Engineer: The target is a NifB/NifX family molybdenum-iron cluster-binding protein.

Target sequence: MALRVMKIALPETGGIVSGPGEAEMVRIYETEPSISIIEQYENPALTAPSARGIWMLRSALDRGASTIIVSGIGSHAFEFLEGKGDLYIAAGMGIEEAVENFKSGKLPKLDHPNHQSDHSHNNEQ

Starting minibinder: QVLTEEEREEIFAALFLPPEKIDEERFERLISLFARIGFSAEEVRKGLEESSRDEEALLRYKDEVLRRIEEARRRQ

This is the structural model for those sequences.
């Protein structure tokens, strides 16, 4: 069986998993042969005029990361990602813990939006 | 206010959608929103189609939407 390199993207602020539209930074990890950071860059969502989460998601997809771990996601960003990648939730979790939990199958996969773009105060945008 | 924050997000998010995800009801609503900032229905149709297929078109149309939002704001 050929070894598969899997890239994971996480929006984060201060090392804590954050919302794709609000995070200061984005981290890209590979999980094979072991967990290691590939890249960390400033979140393009912070300079976007609107639909900020979508800009973060595009930046991750452009870097080959189709598994995205977030604290929450709005309906428009979820709709954009449909068919392009997979979403997992790690609200309030440190980045290292989130990646470890993902690899051990402990993170819930998101099959529907858990944050509305303009009405929720419980999740990051 | 020409557009609410929710309406702005709706307009900008639409630029990323493939045309097949935009049904007739959604398209009519988008025409209504875009009209508030000076787009004709033909401009909307062409812009959404082009932006869904071409990143350079997406960036240009994003900038044009911003410009028209600002123009509409100044004329309120």
């Amino acid at each position: 069986m050929a070894l598969r390199v899997m890239k994971i993207a996480l929006p984060e602020t201060g090392g804590i998993v954050s919302g794709p539209g609000e995070a200061e930074m984005v981290r890209i990890y590979e999980t094979e042969p072991s967990i290691s950071i590939i890249e960390q860059y400033e979140n393009p969502a912070l300079t976007a005029p609107s639909a900020r989460g979508i800009w973060m998601l595009r930046s991750a997809l452009d870097r080959g990361a189709s598994t995205i771990i977030v604290s929450g996601i709005g309906s428009h960003a979820f709709e954009f990602l449909e068919g392009k990648g997979d979403l997992y939730i790690a609200a309030g979790m440190g980045i290292e813990e989130a990646v470890e939990n993902f690899k051990s199958g402990k993170l819930p996969k998101l099959d529907h939006p858990n944050h509305q773009s303009d009405h929720s105060h419980n999740n990051e945008q | 206010q020409v557009l609410t924050e929710e309406e702005r997000e709706e307009i900008f998010a639409a630029l990323f959608l493939p045309p097949e995800k935009i049904d007739e009801e959604r398209f009519e609503r988008l025409i209504s929103l875009f009209a508030r900032i000076g787009f004709s229905a033909e401009e909307v149709r062409k812009g959404l189609e082009e932006s869904s297929r071409d990143e350079e078109a997406l960036l240009r149309y994003k900038d044009e939407v911003l410009r028209r939002i600002e123009e509409a704001r100044r004329r309120q």

Analyst: All structures and binding effects here are computed predictions, with nothing measured.

Engineer: After Glu6→Phe/Glu9→Arg/Leu17→Val, does the binder hold the target more or less avidly?

Analyst: Far less avidly, the prediction suggests. Originally, binder Glu9 meets target Ser50 and His76, Leu17 rests against target Glu79, and Glu6 has no steady partner. The variant cannot be placed reliably, and no single replacement can be blamed.

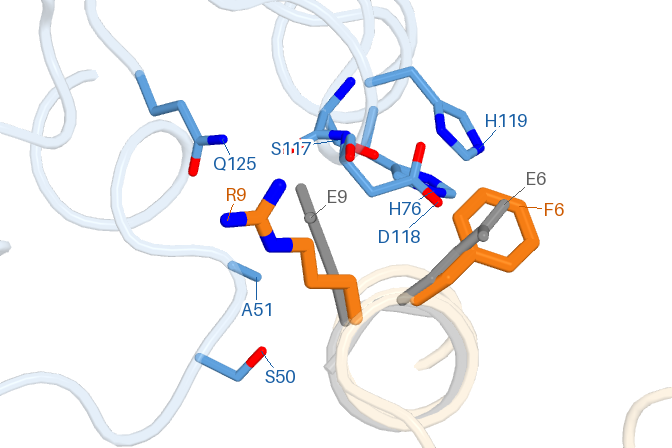
Glu9→Arg/Glu6→Phe overlaid on the earlier pose near target Ser50 and His76, with old side chains gray, new ones orange and target residues blue. Throughout, dashed lines are the polar contacts of just the one model drawn; a bond that most other predictions lack is treated as absent in the text.

Engineer: How does binding shift, if at all, with Arg8→Glu?

Analyst: It shifts upward in the prediction, making this the incumbent. In helix 1, Arg8 hydrogen-bonds to the backbone of target Pro49, whereas Glu8 only grazes target Ser50. These contacts don't explain the gain.

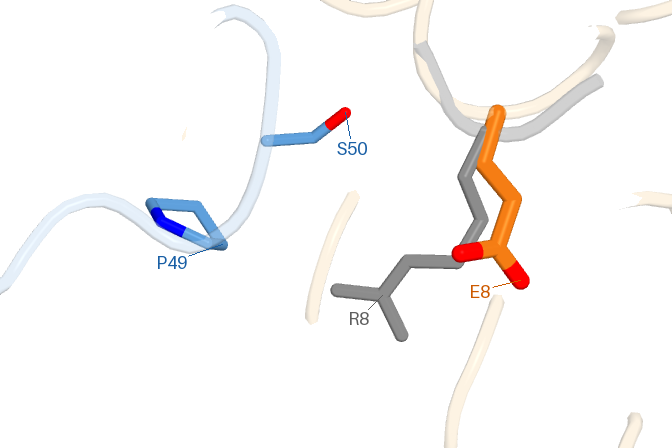
Arg8→Glu beside target Pro49 and Ser50.

Engineer: What's Glu9→Asn likely to do to binding?

Analyst: Likely diminish it greatly, with no dependable pose predicted. Glu9 lies against target Ala51 and His76 and makes a backbone hydrogen bond to target Ser50. Shorter, neutral asparagine may lack the reach or charge this spot needs.

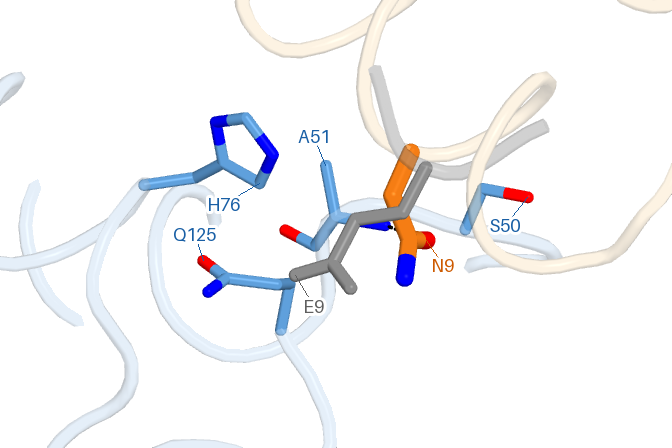
Glu9→Asn near target Ser50, Ala51 and His76.

Engineer: Does Glu10→Leu/Glu55→Met/Lys62→Arg outperform the incumbent?

Analyst: No, it is predicted to underperform badly. Glu10 skims target His76, Glu55 forms a salt bridge with target Arg58, and Lys62 leans on target Pro49 and Trp55. Methionine cannot keep that bridge, but the variant's placement is uncertain, as is the cause.

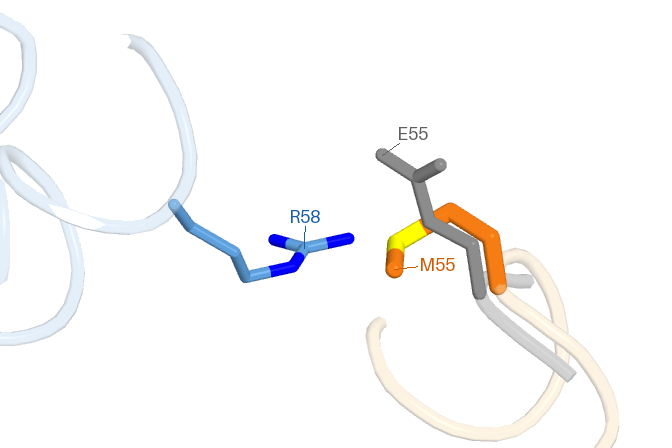
Glu55→Met overlaid on the earlier pose beside target Arg58.

Engineer: Would Glu8→Thr/Glu10→Thr/Leu58→Ala bind less well than the incumbent?

Analyst: Yes, far less well, as modelled. Both threonines keep the glutamates' glancing contacts, but Ala58 in helix 4 loses leucine's packing against target Arg58. Binder Lys62 also leaves target Pro49, though binder Lys21 gains packing against target Glu79. Thinner packing along helix 4 may be the cost.

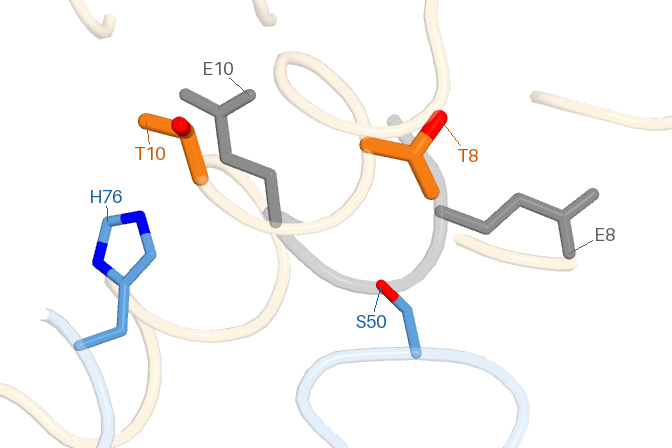
Glu10→Thr/Glu8→Thr near target Ser50 and His76.

Engineer: If we make Ala13→Leu/Leu17→Lys/Leu58→Pro, do we lose affinity?

Analyst: Yes, predicted affinity falls steeply. The binder shifts: Leu13 trades target His76 for Ile54, Glu79 and Phe80, and Lys17 hydrogen-bonds to the target backbone at Glu79, Phe80 and Glu82. Meanwhile, binder Lys21 loses its hydrogen bond and salt bridge there. Pro58 gives up target Arg58 and may distort helix 4. New contacts need not mean a better fit.

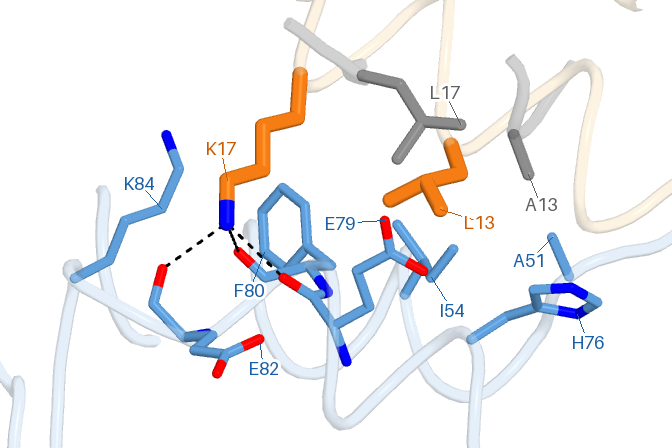
Ala13→Leu/Leu17→Lys among target Ile54, His76, Glu79, Phe80 and Glu82.

Engineer: After Glu8→Asp/Glu9→Gly/Glu55→Leu, is binding more or less avid?

Analyst: Much less avid, it seems from the prediction, and no trustworthy pose emerges. Glycine removes the side chain lying against target Ala51 and His76 and may loosen helix 1, while leucine cannot form a salt bridge with target Arg58. Either could contribute.

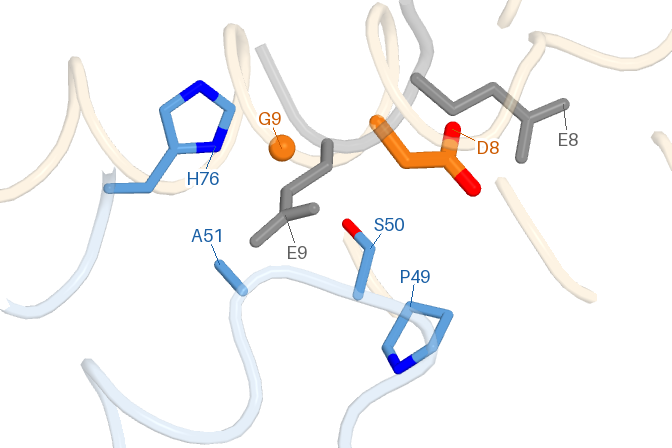
Glu9→Gly/Glu8→Asp near target Ser50, Ala51 and His76.

Engineer: Does binding shift with Glu8→Tyr/Glu10→Ala/Leu17→Lys?

Analyst: Computed binding shifts sharply downward, leaving the pose unresolved. Glu8 and Glu10 only brush the target, while Leu17 sits in a loop against target Glu79. Lysine might seem suited to that acid, yet both variants containing Lys17 fare poorly, though neither isolates it.

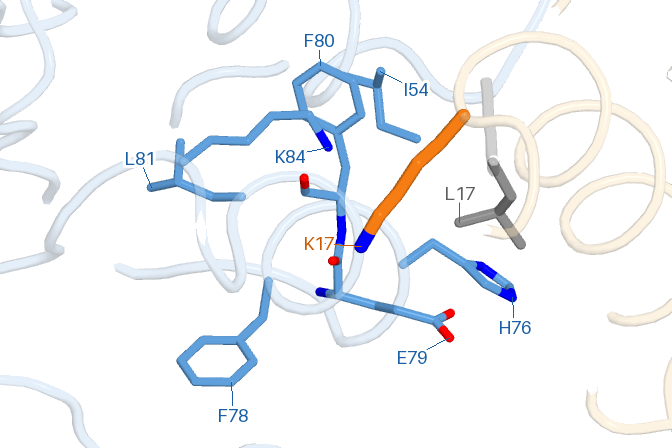
Leu17→Lys overlaid on the earlier pose near target Glu79, Phe80 and Lys84.

Engineer: What is the likely effect of Phe16→Asn?

Analyst: A large drop in predicted binding, with no settled pose. From helix 1, Phe16 nestles among target Ile54, Trp55, Arg58 and Phe80. A small polar amide probably cannot fill this largely hydrophobic patch as the ring does.

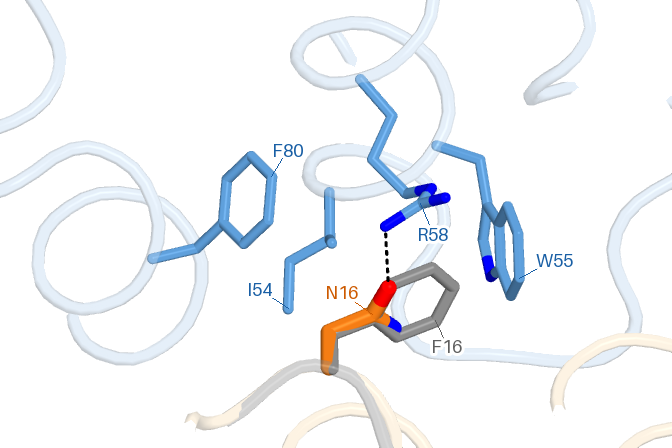
Phe16→Asn among target Ile54, Trp55, Arg58 and Phe80.

Engineer: Does Leu59→Phe beat the incumbent at binding?

Analyst: No, it is expected to fall far short. Leu59 in helix 4 contacts target Trp55, and phenylalanine keeps that contact while also reaching target Arg58. The contacts alone don't explain the loss; perhaps the rigid ring fits awkwardly.

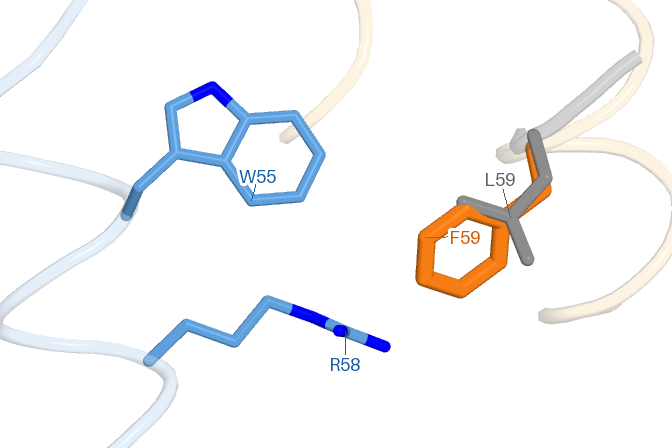
Leu59→Phe beside target Trp55 and Arg58.

Engineer: Would Phe27→Met/Glu55→Asn/Leu59→Glu bind less well?

Analyst: No, it is predicted to bind better, and these replacements join Glu8 in the incumbent. Glu59 preserves the packing against target Trp55 and forms a salt bridge with target Arg58, while Asn55 exchanges its predecessor's bridge to that arginine for a hydrogen bond. This arrangement may suit the arginine better. Position 27 in helix 2 has no steady target contact either way, but could contribute indirectly.

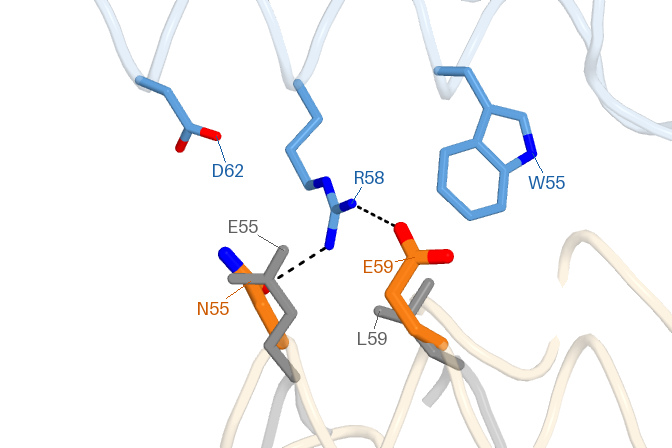
Glu55→Asn/Leu59→Glu near target Trp55, Arg58 and Asp62.

Engineer: If we make Glu6→Asp/Lys62→Tyr/Leu66→Asp, do we lose affinity?

Analyst: No, we gain predicted affinity, and this becomes the incumbent. Like lysine, Tyr62 lies against target Pro49 and Trp55, but it adds hydrogen bonds to that tryptophan and the target's Ser50 backbone. Asp66 still meets target Pro49, and position 6 remains unengaged. Binder Glu9 loses its links to target Ser50 and Ala51, and binder Phe12 leaves target Pro49. Tyrosine's ring and hydroxyl plausibly outweigh those losses, although its effect isn't isolated.

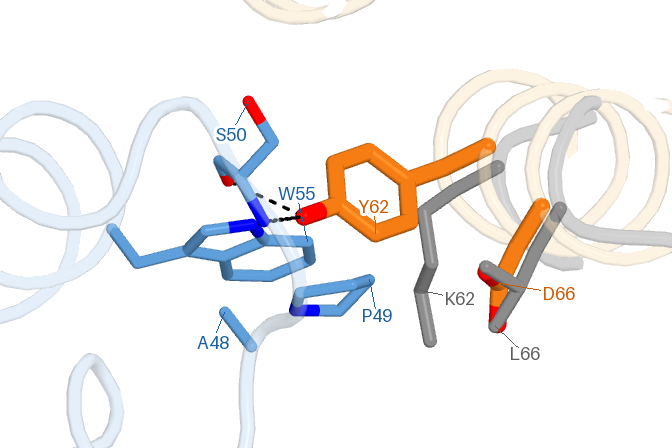
Lys62→Tyr/Leu66→Asp near target Pro49, Ser50 and Trp55.

Engineer: After Ala13→Ser/Glu49→Ala/Ser52→Ala, does it bind more or less avidly?

Analyst: Apparently neither; predicted binding looks about the same, so the incumbent stays. Serine is small like alanine and still fits against target His76. Binder positions 49 and 52, in helix 3, make no lasting target contact before or after.

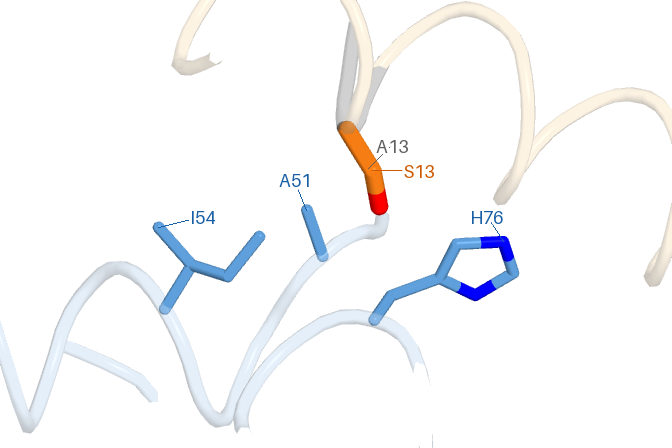
Ala13→Ser near target Ala51, Ile54 and His76.

Engineer: How does binding shift with Ala13→Ser/Leu15→Pro/Pro19→Asp?

Analyst: Far downward, by prediction. Ser13 retains target His76, and positions 15 and 19 stay unengaged. Despite some new contacts elsewhere, binder Glu59 loses target Trp55 and Arg58, and binder Tyr62 loses its bond to target Ser50. Since Ser13 appears tolerated, adding proline to helix 1 or removing it from the loop may distort the scaffold.

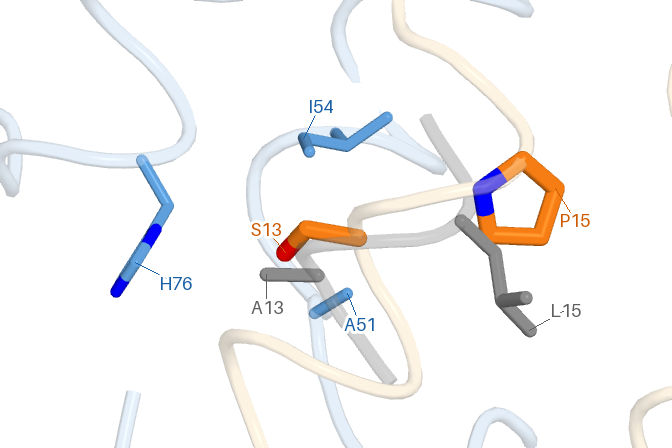
Ala13→Ser/Leu15→Pro with target Ala51, Ile54 and His76.

Engineer: What's Arg26→Gln/Leu58→Tyr/Tyr62→Pro likely to do?

Analyst: Likely weaken binding severely, with no credible pose predicted. Glutamine cannot keep Arg26's salt bridge to target Glu79. Proline removes tyrosine's ring and hydroxyl and may kink helix 4, while Tyr58 adds bulk where leucine now only grazes target Arg58. Their effects can't be separated.

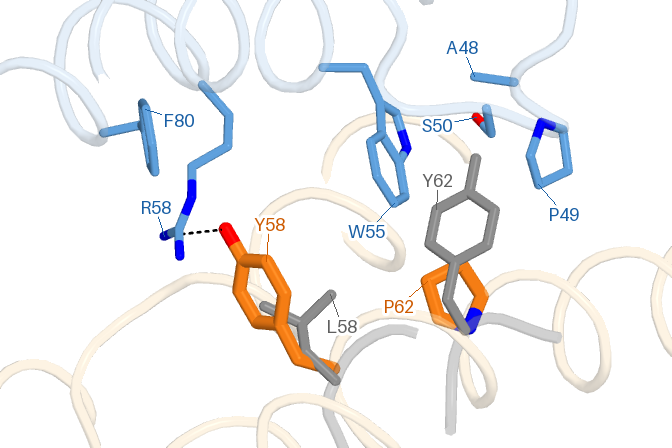
Tyr62→Pro/Leu58→Tyr near target Pro49, Ser50, Trp55 and Arg58.

Engineer: Does Leu17→Ile/Lys21→Arg/Tyr62→Arg outperform the incumbent?

Analyst: No, it underperforms heavily in the prediction and has no reliable placement. Leu17 and Lys21 both rest against target Glu79, with the lysine also bonding to its backbone and pairing with target Glu82. Even conservative replacements could upset that loop's geometry, and Arg62 lacks the aromatic ring that meets target Pro49 and Trp55.

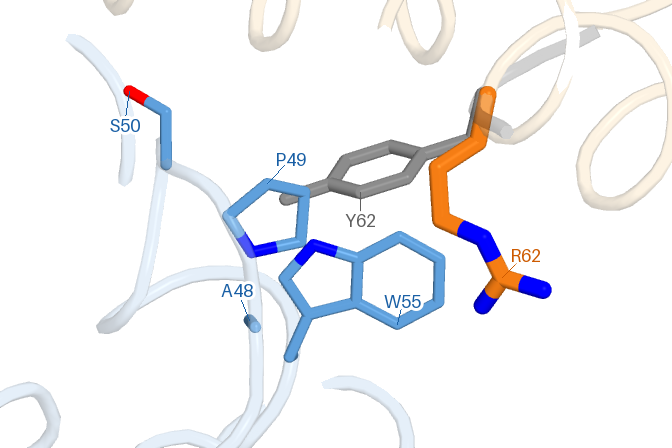
Tyr62→Arg beside target Pro49, Ser50 and Trp55.

Engineer: Would Phe12→Trp/Phe16→Met/Lys21→Val bind less well than the incumbent?

Analyst: Yes, much less well, as computed, and its pose is unclear. Tryptophan may crowd target Ser50, where Phe12 sits. Methionine may fill Phe16's hydrophobic patch less snugly, and valine cannot reproduce Lys21's salt bridge.

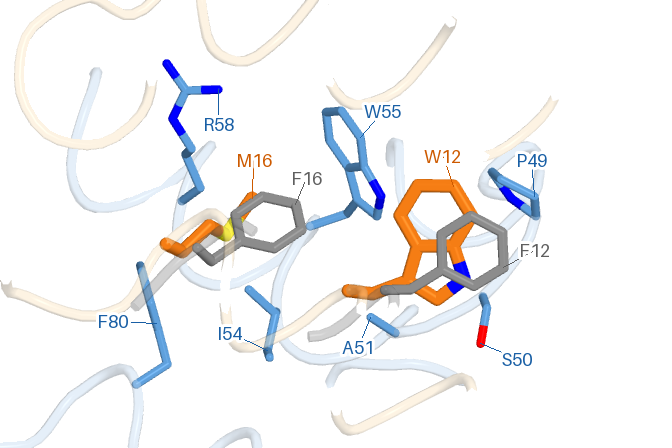
Phe16→Met/Phe12→Trp among target Ser50, Ile54, Trp55, Arg58 and Phe80.

Engineer: Which design is best overall?

Analyst: The incumbent, carrying Glu6→Asp/Arg8→Glu/Phe27→Met/Glu55→Asn/Leu59→Glu/Lys62→Tyr/Leu66→Asp. It is predicted to bind far better than the starting design, with a confidently modelled interface.

Its sequence: QVLTEDEEEEIFAALFLPPEKIDEERMERLISLFARIGFSAEEVRKGLEESSRDNEALERYYDEVDRRIEEARRRQ

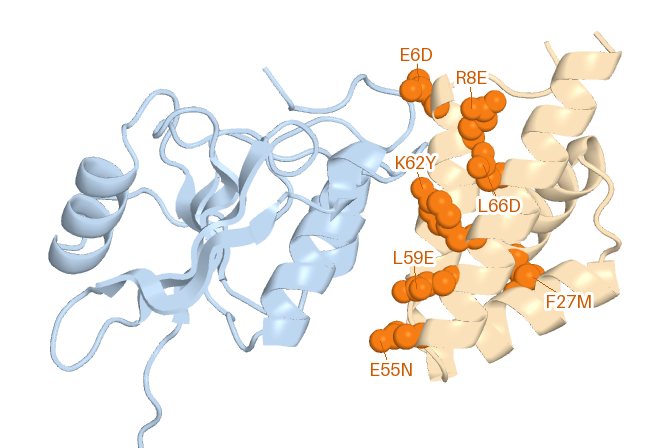
The whole final complex, with the target pale blue, the binder pale orange and side chains that differ from the start as orange spheres.

Engineer: What does this target want from a binder?

Analyst: The predictions favor an aromatic Phe16 against target Ile54, Trp55, Arg58 and Phe80, with Glu9 and a small residue at 13 beside target His76. They favor glutamate over arginine at binder position 8. Keeping binder Leu17, Lys21 and Arg26 around the target's acidic Glu79 and Glu82 also looks preferable, though that rests on combined replacements.

With the same caveat, they favor helix 4 side chains that supply polar bonds as well as packing: Asn55 and Glu59 toward target Arg58, and Tyr62 against target Pro49, Ser50 and Trp55. They disfavor asparagine at binder position 9 or 16, phenylalanine at 59, and probably proline within the contacting helices.